Designing a minibinder for a putative CBS-domain signal transduction protein from Synergistales

Target sequence: MRIADVMDRDLTALTVDSTLGEAIEVLSRHGLTGVPVVDDQLRLVGFLSEQDIVRAALPGYFEYLQDSFVIPDFGQFQNRLRRVSLERVEKYMVRKVISFQEDDSDFYVAMTLIKHNIKRAPVVLDGILAGMVNRADLLERIMCDELNGQA

Starting binder sequence: PRRDRMERYPLSDGRILDVVPVRSSDGEPLDIVRVRRPSPGVLHLTVEVVPRLTDEAIEEMVEALERER

This is the structural model for those sequences.
């Protein structure tokens, strides 16, 4: 089947003007591990995950101390997270987004998500955010599909 | 198809209907239709992909959305 036939069409997204605080709230409220970021033309321009937020809270110490690794204690992490929560997601989002075209097969999408260890990814049509896919939902659909083959 | 740019139709309740011209991989003219409510920093969208709409079909869609309340 084409991924457009099975994708989730009820979406939550961030904009380039969103803050990390807003992103944290969205991920928590919806139980999500990541959300797409769109511009004012609703084109997909980025993706923000829990890992990206954790990295944003990790200090500029990593940039400053490139040849040594220092893990801050929890109190330092907490204070940094509170500080960066006011910053825009655009600064911390992944710009090279693993995304799919509307006519990609569900099998190709599932295998690609597994290869990259990704739970959710956007589907675009002509660069415009059209949907989201979830790896677990996709595997369930493939398992329950009829044995007469796929298109 | 006459439209080559996104059209935005503000609704009386603050929602916005977006009609976004796109083409399928086969080159077929389509529209992405999205109803959204603007909020600071967060978008909640419901997306439909349909064959390219006429201006009349868009007008009917706007009228139907205005009556949903």
């Amino acid at each position: 089947m084409r991924i457009a036939d099975v994708m989730d069409r009820d979406l939550t997204a961030l904009t380039v003007d969103s803050t990390l605080g807003e992103a944290i709230e969205v991920l928590s409220r919806h139980g999500l591990t990541g959300v797409p970021v769109v511009d004012d033309q609703l084109r997909l321009v980025g993706f923000l995950s829990e890992q990206d937020i954790v990295r944003a809270a990790l200090p500029g110490y990593f940039e400053y101390l490139q040849d040594s690794f220092v893990i801050p204690d929890f109190g330092q992490f907490q204070n940094r997270l509170r500080r960066v929560s006011l910053e825009r997601v655009e600064k911390y989002m992944v710009r090279k987004v693993i995304s799919f075209q509307e006519d990609d097969s569900d099998f190709y999408v599932a295998m690609t998500l597994i290869k990259h260890n990704i739970k959710r990814a956007p589907v675009v049509l002509d660069g415009i955010l059209a949907g989201m896919v979830n790896r677990a939902d996709l595997l369930e659909r493939i398992m329950c599909d009829e044995l007469n083959g796929q298109a | 198809p006459r439209r080559d740019r996104m059209e935005r139709y503000p609704l009386s309740d603050g929602r916005i209907l977006d009609v976004v011209p796109v083409r399928s991989s086969d080159g077929e003219p389509l529209d992405i239709v999205r109803v959204r409510r603007p909020s600071p920093g967060v978008l909640h969208l419901t997306v439909e992909v349909v064959p390219r709409l006429t201006d009349e079909a868009i007008e009917e869609m706007v009228e139907a959305l205005e009556r949903e309340r």

All structures and binding outcomes here are computed predictions, with no experiment behind them.

Step 1. Problem: Can you tell whether arginine in place of the binder's Met61 damages the interface? Solution: No, predicted binding holds. This helix position makes no lasting contact with the target as either methionine or arginine, which probably explains why the added charge matters so little. The starting design remains the baseline.

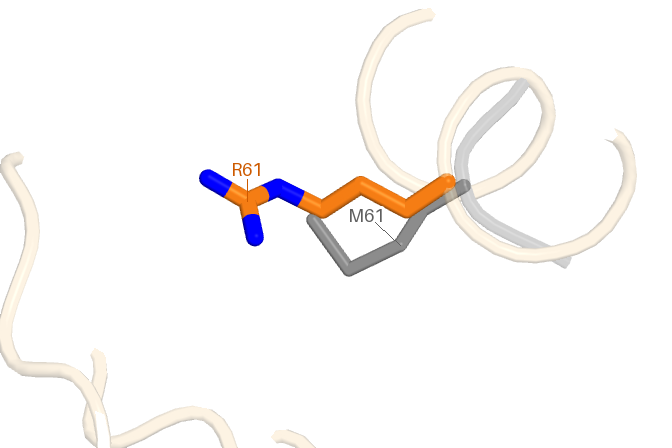
Arginine in place of Met61, with the old side chain gray and the new one orange; target residues, blue in the close-ups, are too distant to appear here. Each close-up shows one of several predicted models, with close polar atoms joined by dashes; only those that persist from model to model count as bonds in the text.

Step 2. Problem: Do isoleucine in place of Val47 and histidine in place of Glu48, both in the binder's fourth strand, reduce affinity? Solution: Yes, predicted affinity decreases. Like valine, Ile47 makes a backbone hydrogen bond with target Arg9 and rests against target Leu11 and Ala130. His48 loses the glutamate's faint contact with Arg9, and binder Arg34 loses its hydrogen bond to the backbone of target Leu129. Removing a negative charge near Arg9 may hurt, but this pair cannot separate the two effects. Neither replacement is kept.

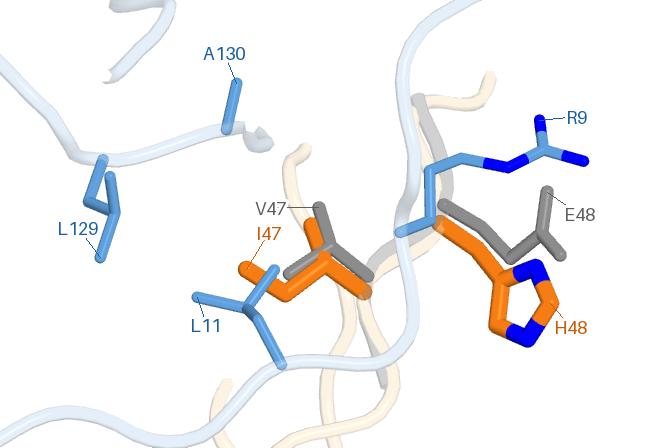
Isoleucine in place of Val47 and histidine in place of Glu48, with target Arg9, Leu11, Leu129 and Ala130.

Step 3. Problem: Do methionine in place of binder Leu45 and tyrosine in place of Glu48 tend to improve or spoil binding? Solution: They are predicted to do neither. Met45 keeps the backbone hydrogen bond to target Leu11 and adds nonpolar contact with it, while Tyr48 only grazes target Arg9, as glutamate does. Elsewhere, gains with target Asp126 and His30 may offset losses with Leu129 and Ala13. The baseline stays.

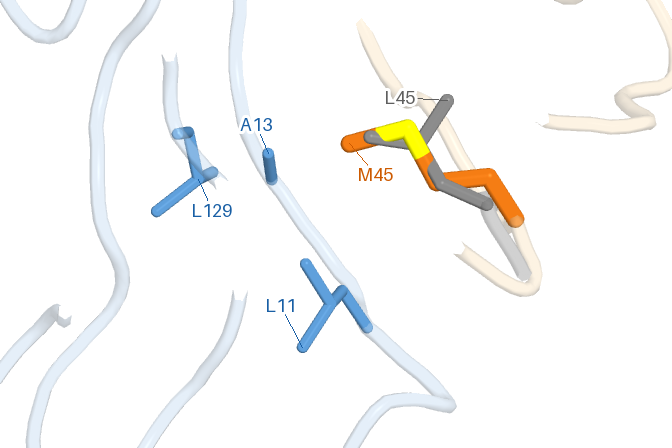
Methionine in place of Leu45, with target Leu11, Ala13 and Leu129.

Step 4. Problem: Is the interface damaged by arginine in place of both Pro21, in the binder's second strand, and Leu45? Solution: Yes, predicted binding suffers. Arg21 loses proline's marginal contact with target Asp126. Arg45 retains the backbone bond to target Leu11 but brings a charge beside that nonpolar residue, a plausible cost. Binder Thr46 also loses its hydrogen bond to target Asp10, and new contacts from binder Arg5 to target Asp126 and Ile128 do not rescue the design. Either arginine could be responsible, and both are dropped.

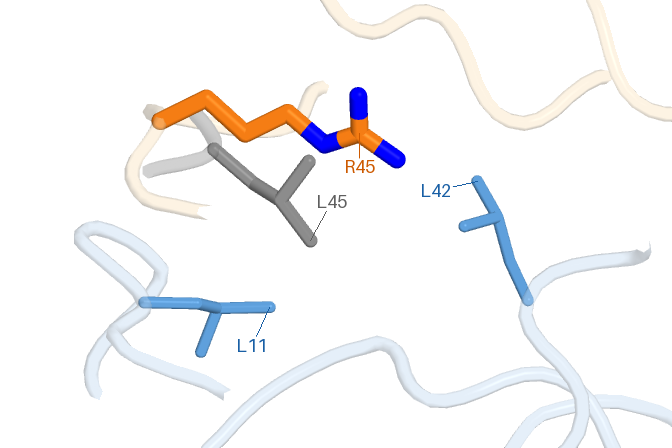
Arginine in place of Leu45, with target Leu11 and Leu42.

Step 5. Problem: Do proline in place of binder Leu43 and glutamine in place of His44 lower affinity? Solution: Yes, affinity is expected to fall, and the binder can no longer be placed reliably. In the baseline, Leu43 pairs its backbone with target Ala13 and lies against Ala13 and Thr15, while His44 touches and hydrogen bonds to target Thr12. Proline has no backbone NH and fits poorly in a paired strand, making it the likelier cause, though glutamine may contribute. The pair is discarded.

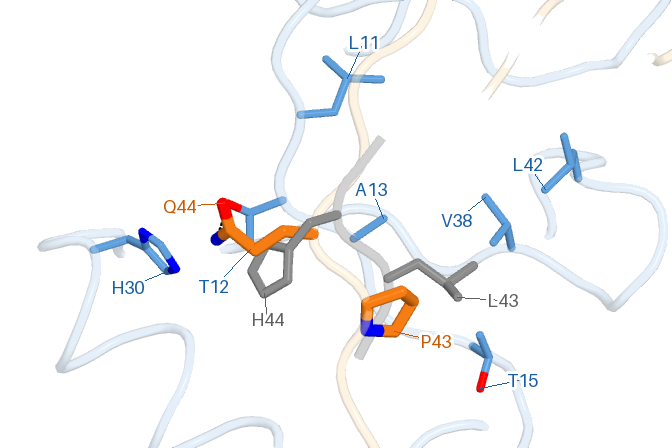
Proline in place of Leu43 and glutamine in place of His44, with target residues including Thr12, Ala13 and Thr15.

Step 6. Problem: Would serine in place of binder Asp18 and arginine in place of Leu43 improve or spoil binding? Solution: They tend to spoil it in the prediction, which again gives no trustworthy arrangement of the complex. In the baseline, Asp18 in the second strand leans on target Leu42, and Leu43 covers target Ala13 and Thr15. Both pairs that remove Leu43 fare worse, suggesting that its nonpolar side chain matters, although neither isolates it. The baseline is unchanged.

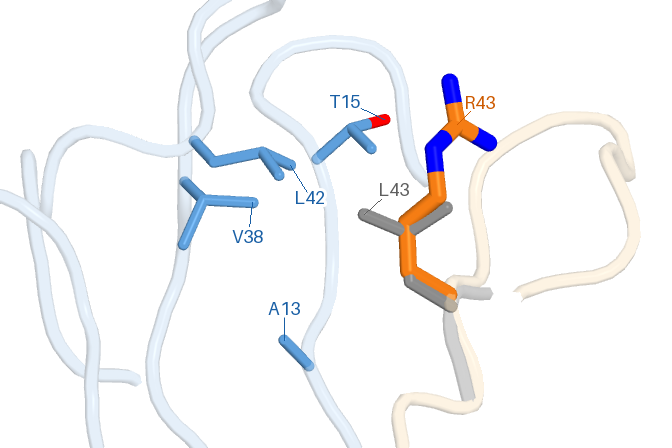
Arginine in place of Leu43, with target Ala13, Thr15, Val38 and Leu42.

Step 7. Problem: Does arginine in place of Gly41, in the loop before the binder's fourth strand, harm the interface? Solution: No, modelled binding holds. The backbone hydrogen bond to target Ser18 survives, and the arginine reaches target Glu22 to form a salt bridge. The charges match, but an exposed salt bridge may gain little over contact with water. Glycine stays in the baseline.

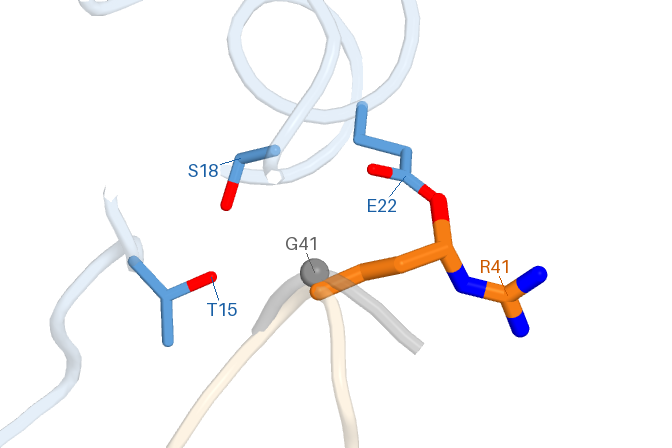
Arginine in place of Gly41, with target Thr15, Ser18 and Glu22.

Step 8. Problem: Do methionine in place of Val22 and glutamate in place of Arg23, in the binder's second strand, reduce affinity? Solution: Yes, computed affinity decreases. Met22 still meets target Leu125 and Asp126, but Glu23 loses arginine's light contact with Asp126. Binder Leu45 gains contact with target Leu11, while binder Met6, Val20 and Ser25 lose contacts with target Leu42, Ile128 and Glu102, respectively. The longer methionine may shift the sheet, or Asp126 may repel the glutamate. Neither is carried forward.

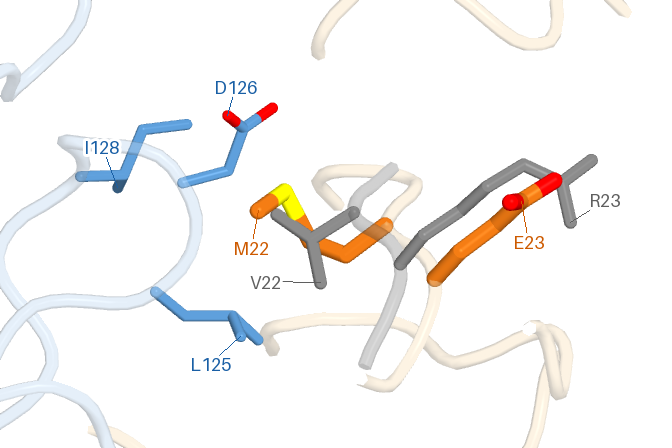
Methionine in place of Val22 and glutamate in place of Arg23, with target Leu125, Asp126 and Ile128.

Step 9. Problem: Do tyrosine in place of binder His44 and isoleucine in place of Leu45 help or hinder binding? Solution: Neither, according to the prediction. Tyr44 still touches target Thr12 but trades the hydrogen bond there for bonds to target Arg29 and His30. Ile45 preserves the backbone pairing with target Leu11. Binder Arg34 gains a bond to the backbone of target Leu42, while binder Leu43 loses side-chain contact with target Ala13. These exchanges appear to balance, and the baseline stands.

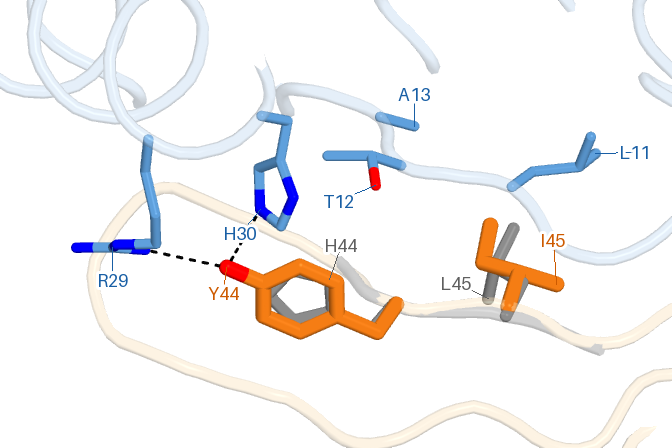
Tyrosine in place of His44 and isoleucine in place of Leu45, with target Leu11, Thr12, Ala13, Arg29 and His30.

Step 10. Problem: Can you tell whether proline in place of binder Val47 damages the interface? Solution: Yes, predicted binding suffers greatly, and no dependable bound position emerges. Valine pairs its backbone with target Arg9 and fits against target Leu11 and Ala130. Proline cannot donate a backbone hydrogen bond and constrains the strand's shape, so it probably disrupts both the pairing and the nonpolar fit. It is not kept.

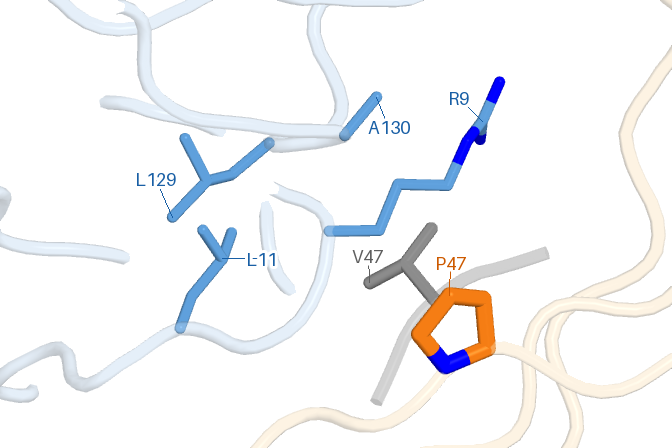
Proline in place of Val47, with target Arg9, Leu11, Leu129 and Ala130.

Step 11. Problem: Do serine in place of Pro38, in the binder's third strand, and glycine in place of Pro40, in the following loop, reduce affinity? Solution: No, predicted affinity increases. Position 38 stays clear of the target, and position 40 only brushes target Glu22 before and after. Binder Leu45 gains contact with target Leu11, while binder Ser25 and His44 lose hydrogen bonds to target Glu102 and Thr12. These contacts do not readily explain the gain; removing the prolines may let the turn settle more comfortably. Both replacements enter the new baseline.

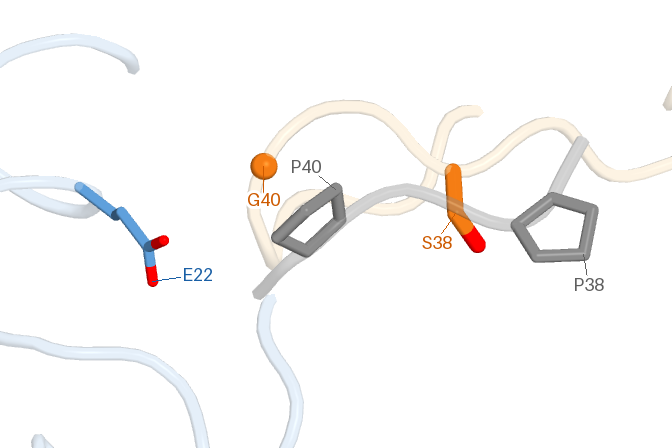
Glycine in place of Pro40 and serine in place of Pro38, with target Glu22.

Step 12. Problem: Does isoleucine in place of binder Gly41 tend to improve or spoil binding? Solution: It is predicted to spoil it severely. Ile41 keeps the backbone bond to target Ser18 and presses against target Glu22. Binder His44 regains its hold on target Thr12, but binder Glu48 loses a salt bridge that it makes with target Arg9 in this baseline. Since arginine is tolerated here in the earlier baseline, size alone seems an unlikely cause. Isoleucine's branching close to the backbone may strain the turn, and it cannot complement Glu22's charge. Gly41 stays.

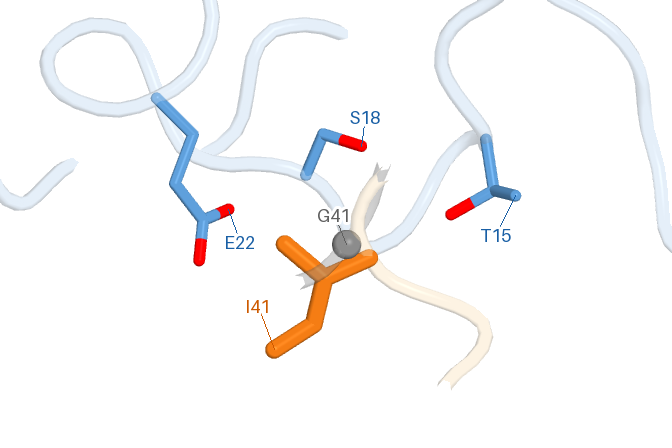
Isoleucine in place of Gly41, with target Thr15, Ser18 and Glu22.

Step 13. Problem: Does isoleucine in place of binder Val47, on its own, damage the interface? Solution: No, it benefits predicted binding. The partners are unchanged: target Arg9 through the backbone, and Leu11 and Ala130 through the side chain. Isoleucine suits a strand as valine does, and its extra carbon probably fills this nonpolar site better. That casts suspicion on His48 in step 2, although the baselines differ. Ile47 joins the baseline.

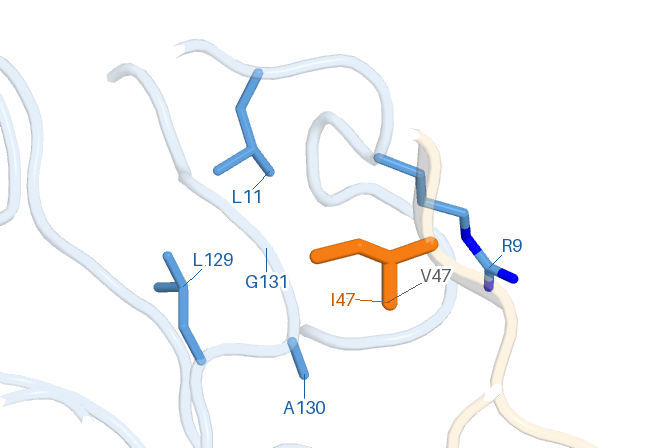
Isoleucine in place of Val47, with target Arg9, Leu11, Leu129, Ala130 and Gly131.

Step 14. Problem: Do aspartate in place of binder Ile47 and leucine in place of Val49, along the same strand, lower affinity? Solution: Yes, modelled affinity drops sharply. Asp47 loses the backbone bond to target Arg9 and the contact with target Leu11, and only skims Arg9 and Ala130. Leu49 remains marginal at target Leu125 and now also grazes Glu102. Further contacts with target Asp10, Ala13 and Glu22 disappear. A charge in the nonpolar site is the likeliest cause, though Leu49 is not tested alone. Both are dropped.

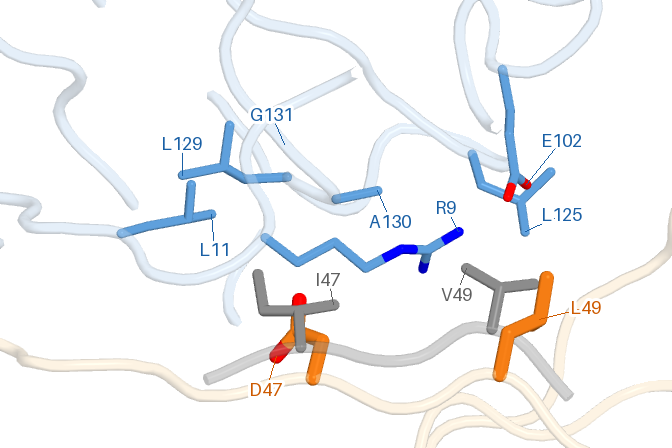
Aspartate in place of Ile47 and leucine in place of Val49, with target residues including Arg9, Leu11, Leu125 and Ala130.

Step 15. Problem: Would valine in place of Leu30, in the binder's third strand, and proline in place of Glu48 improve or spoil binding? Solution: They are expected to spoil it badly, leaving the binder's placement uncertain. In the baseline, Leu30 hardly reaches target Leu125, whereas Glu48 forms a salt bridge with target Arg9. Proline removes that charge and may distort the strand beside Ile47, but a contribution from Val30 cannot be excluded. The baseline is retained.

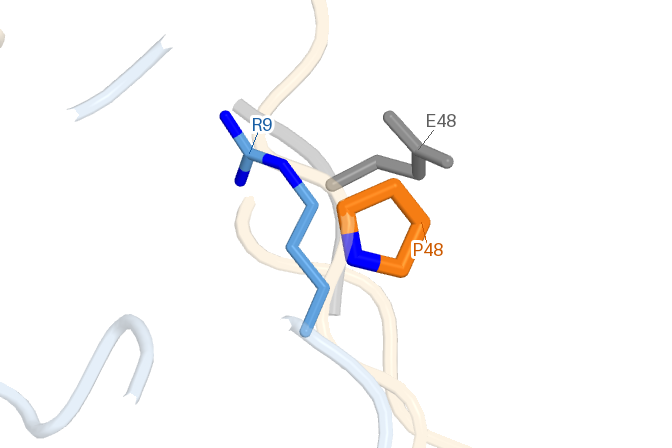
Proline in place of Glu48, with target Arg9.

Step 16. Problem: Is the interface harmed by glycine in place of Pro1, at the binder's tip, and valine in place of Arg34, in its third strand? Solution: No, predicted binding benefits greatly. Position 1 has no persistent target contact in either form. Val34 gives up arginine's hydrogen bond to the backbone of target Leu42 but still nestles against that residue. Binder Arg8 gains a salt bridge with target Asp40, and binder Val22 gains contact with target Ile128. A compact nonpolar side chain beside Leu42 may let the sheet sit closer, though the two replacements are not separated. Both pass into the baseline.

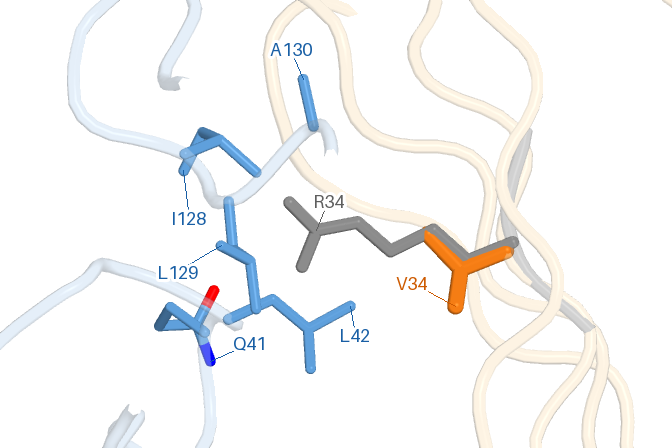
Valine in place of Arg34, with target Gln41, Leu42, Ile128, Leu129 and Ala130.

Step 17. Problem: Do valine in place of Ile32, in the binder's third strand, and glutamine in place of its terminal Arg69 reduce affinity? Solution: No, predicted affinity seems steady. The shorter Val32 still touches target Ile128 but no longer reaches Leu125, a loss that is apparently affordable. Position 69 makes no sustained target contact either way. The baseline is kept.

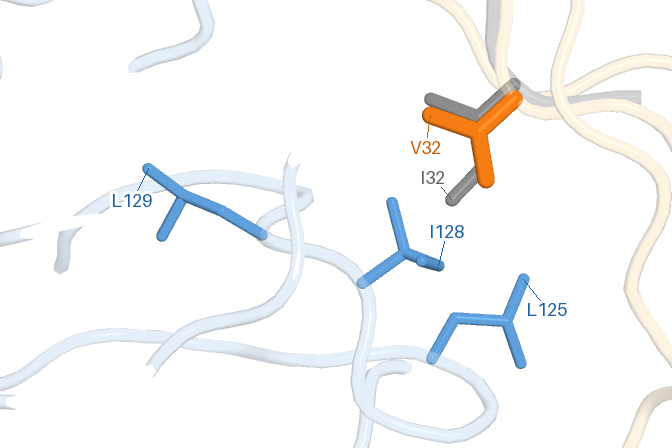
Valine in place of Ile32, with target Leu125, Ile128 and Leu129.

The best design overall comes from step 16 and carries Gly1, Val34, Ser38, Gly40 and Ile47. Its interface is modelled with confidence, and its predicted binding is far better than that of the start.

Final binder sequence: GRRDRMERYPLSDGRILDVVPVRSSDGEPLDIVVVRRSSGGVLHLTIEVVPRLTDEAIEEMVEALERER

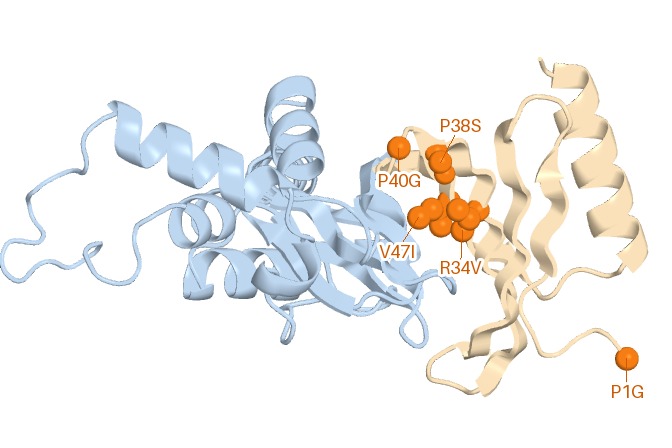
The final complex, with the target pale blue, the binder pale orange and the side chains that differ from the start as orange spheres.

The predictions favor a binder strand whose positions 43, 45 and 47 pair with the backbone of target Ala13, Leu11 and Arg9. Nonpolar side chains suit all three: leucine at 43, leucine, methionine or isoleucine at 45, and isoleucine ahead of valine at 47. Between them, position 44 accepts histidine or tyrosine, and Thr46 hydrogen bonds to target Asp10. Glycine at 41 keeps the preceding loop bonded to target Ser18 and Glu22, and the favored turn lacks prolines at 38 and 40.

The predictions also favor nonpolar cover for target Leu42, Leu125 and Ile128, supplied by binder Val20, Val22, Ile32, Val34 and Val49, with valine also tolerated at 32. Around this patch, binder Arg8, Arg23 and Ser25 make polar contacts with target Asp40, Asp126 and Asp103. They disfavor proline at 47 and isoleucine at 41. On the evidence of paired replacements, it also seems best to avoid proline at 43 or 48, charges at 43, 45 or 47, and methionine at 22 together with glutamate at 23.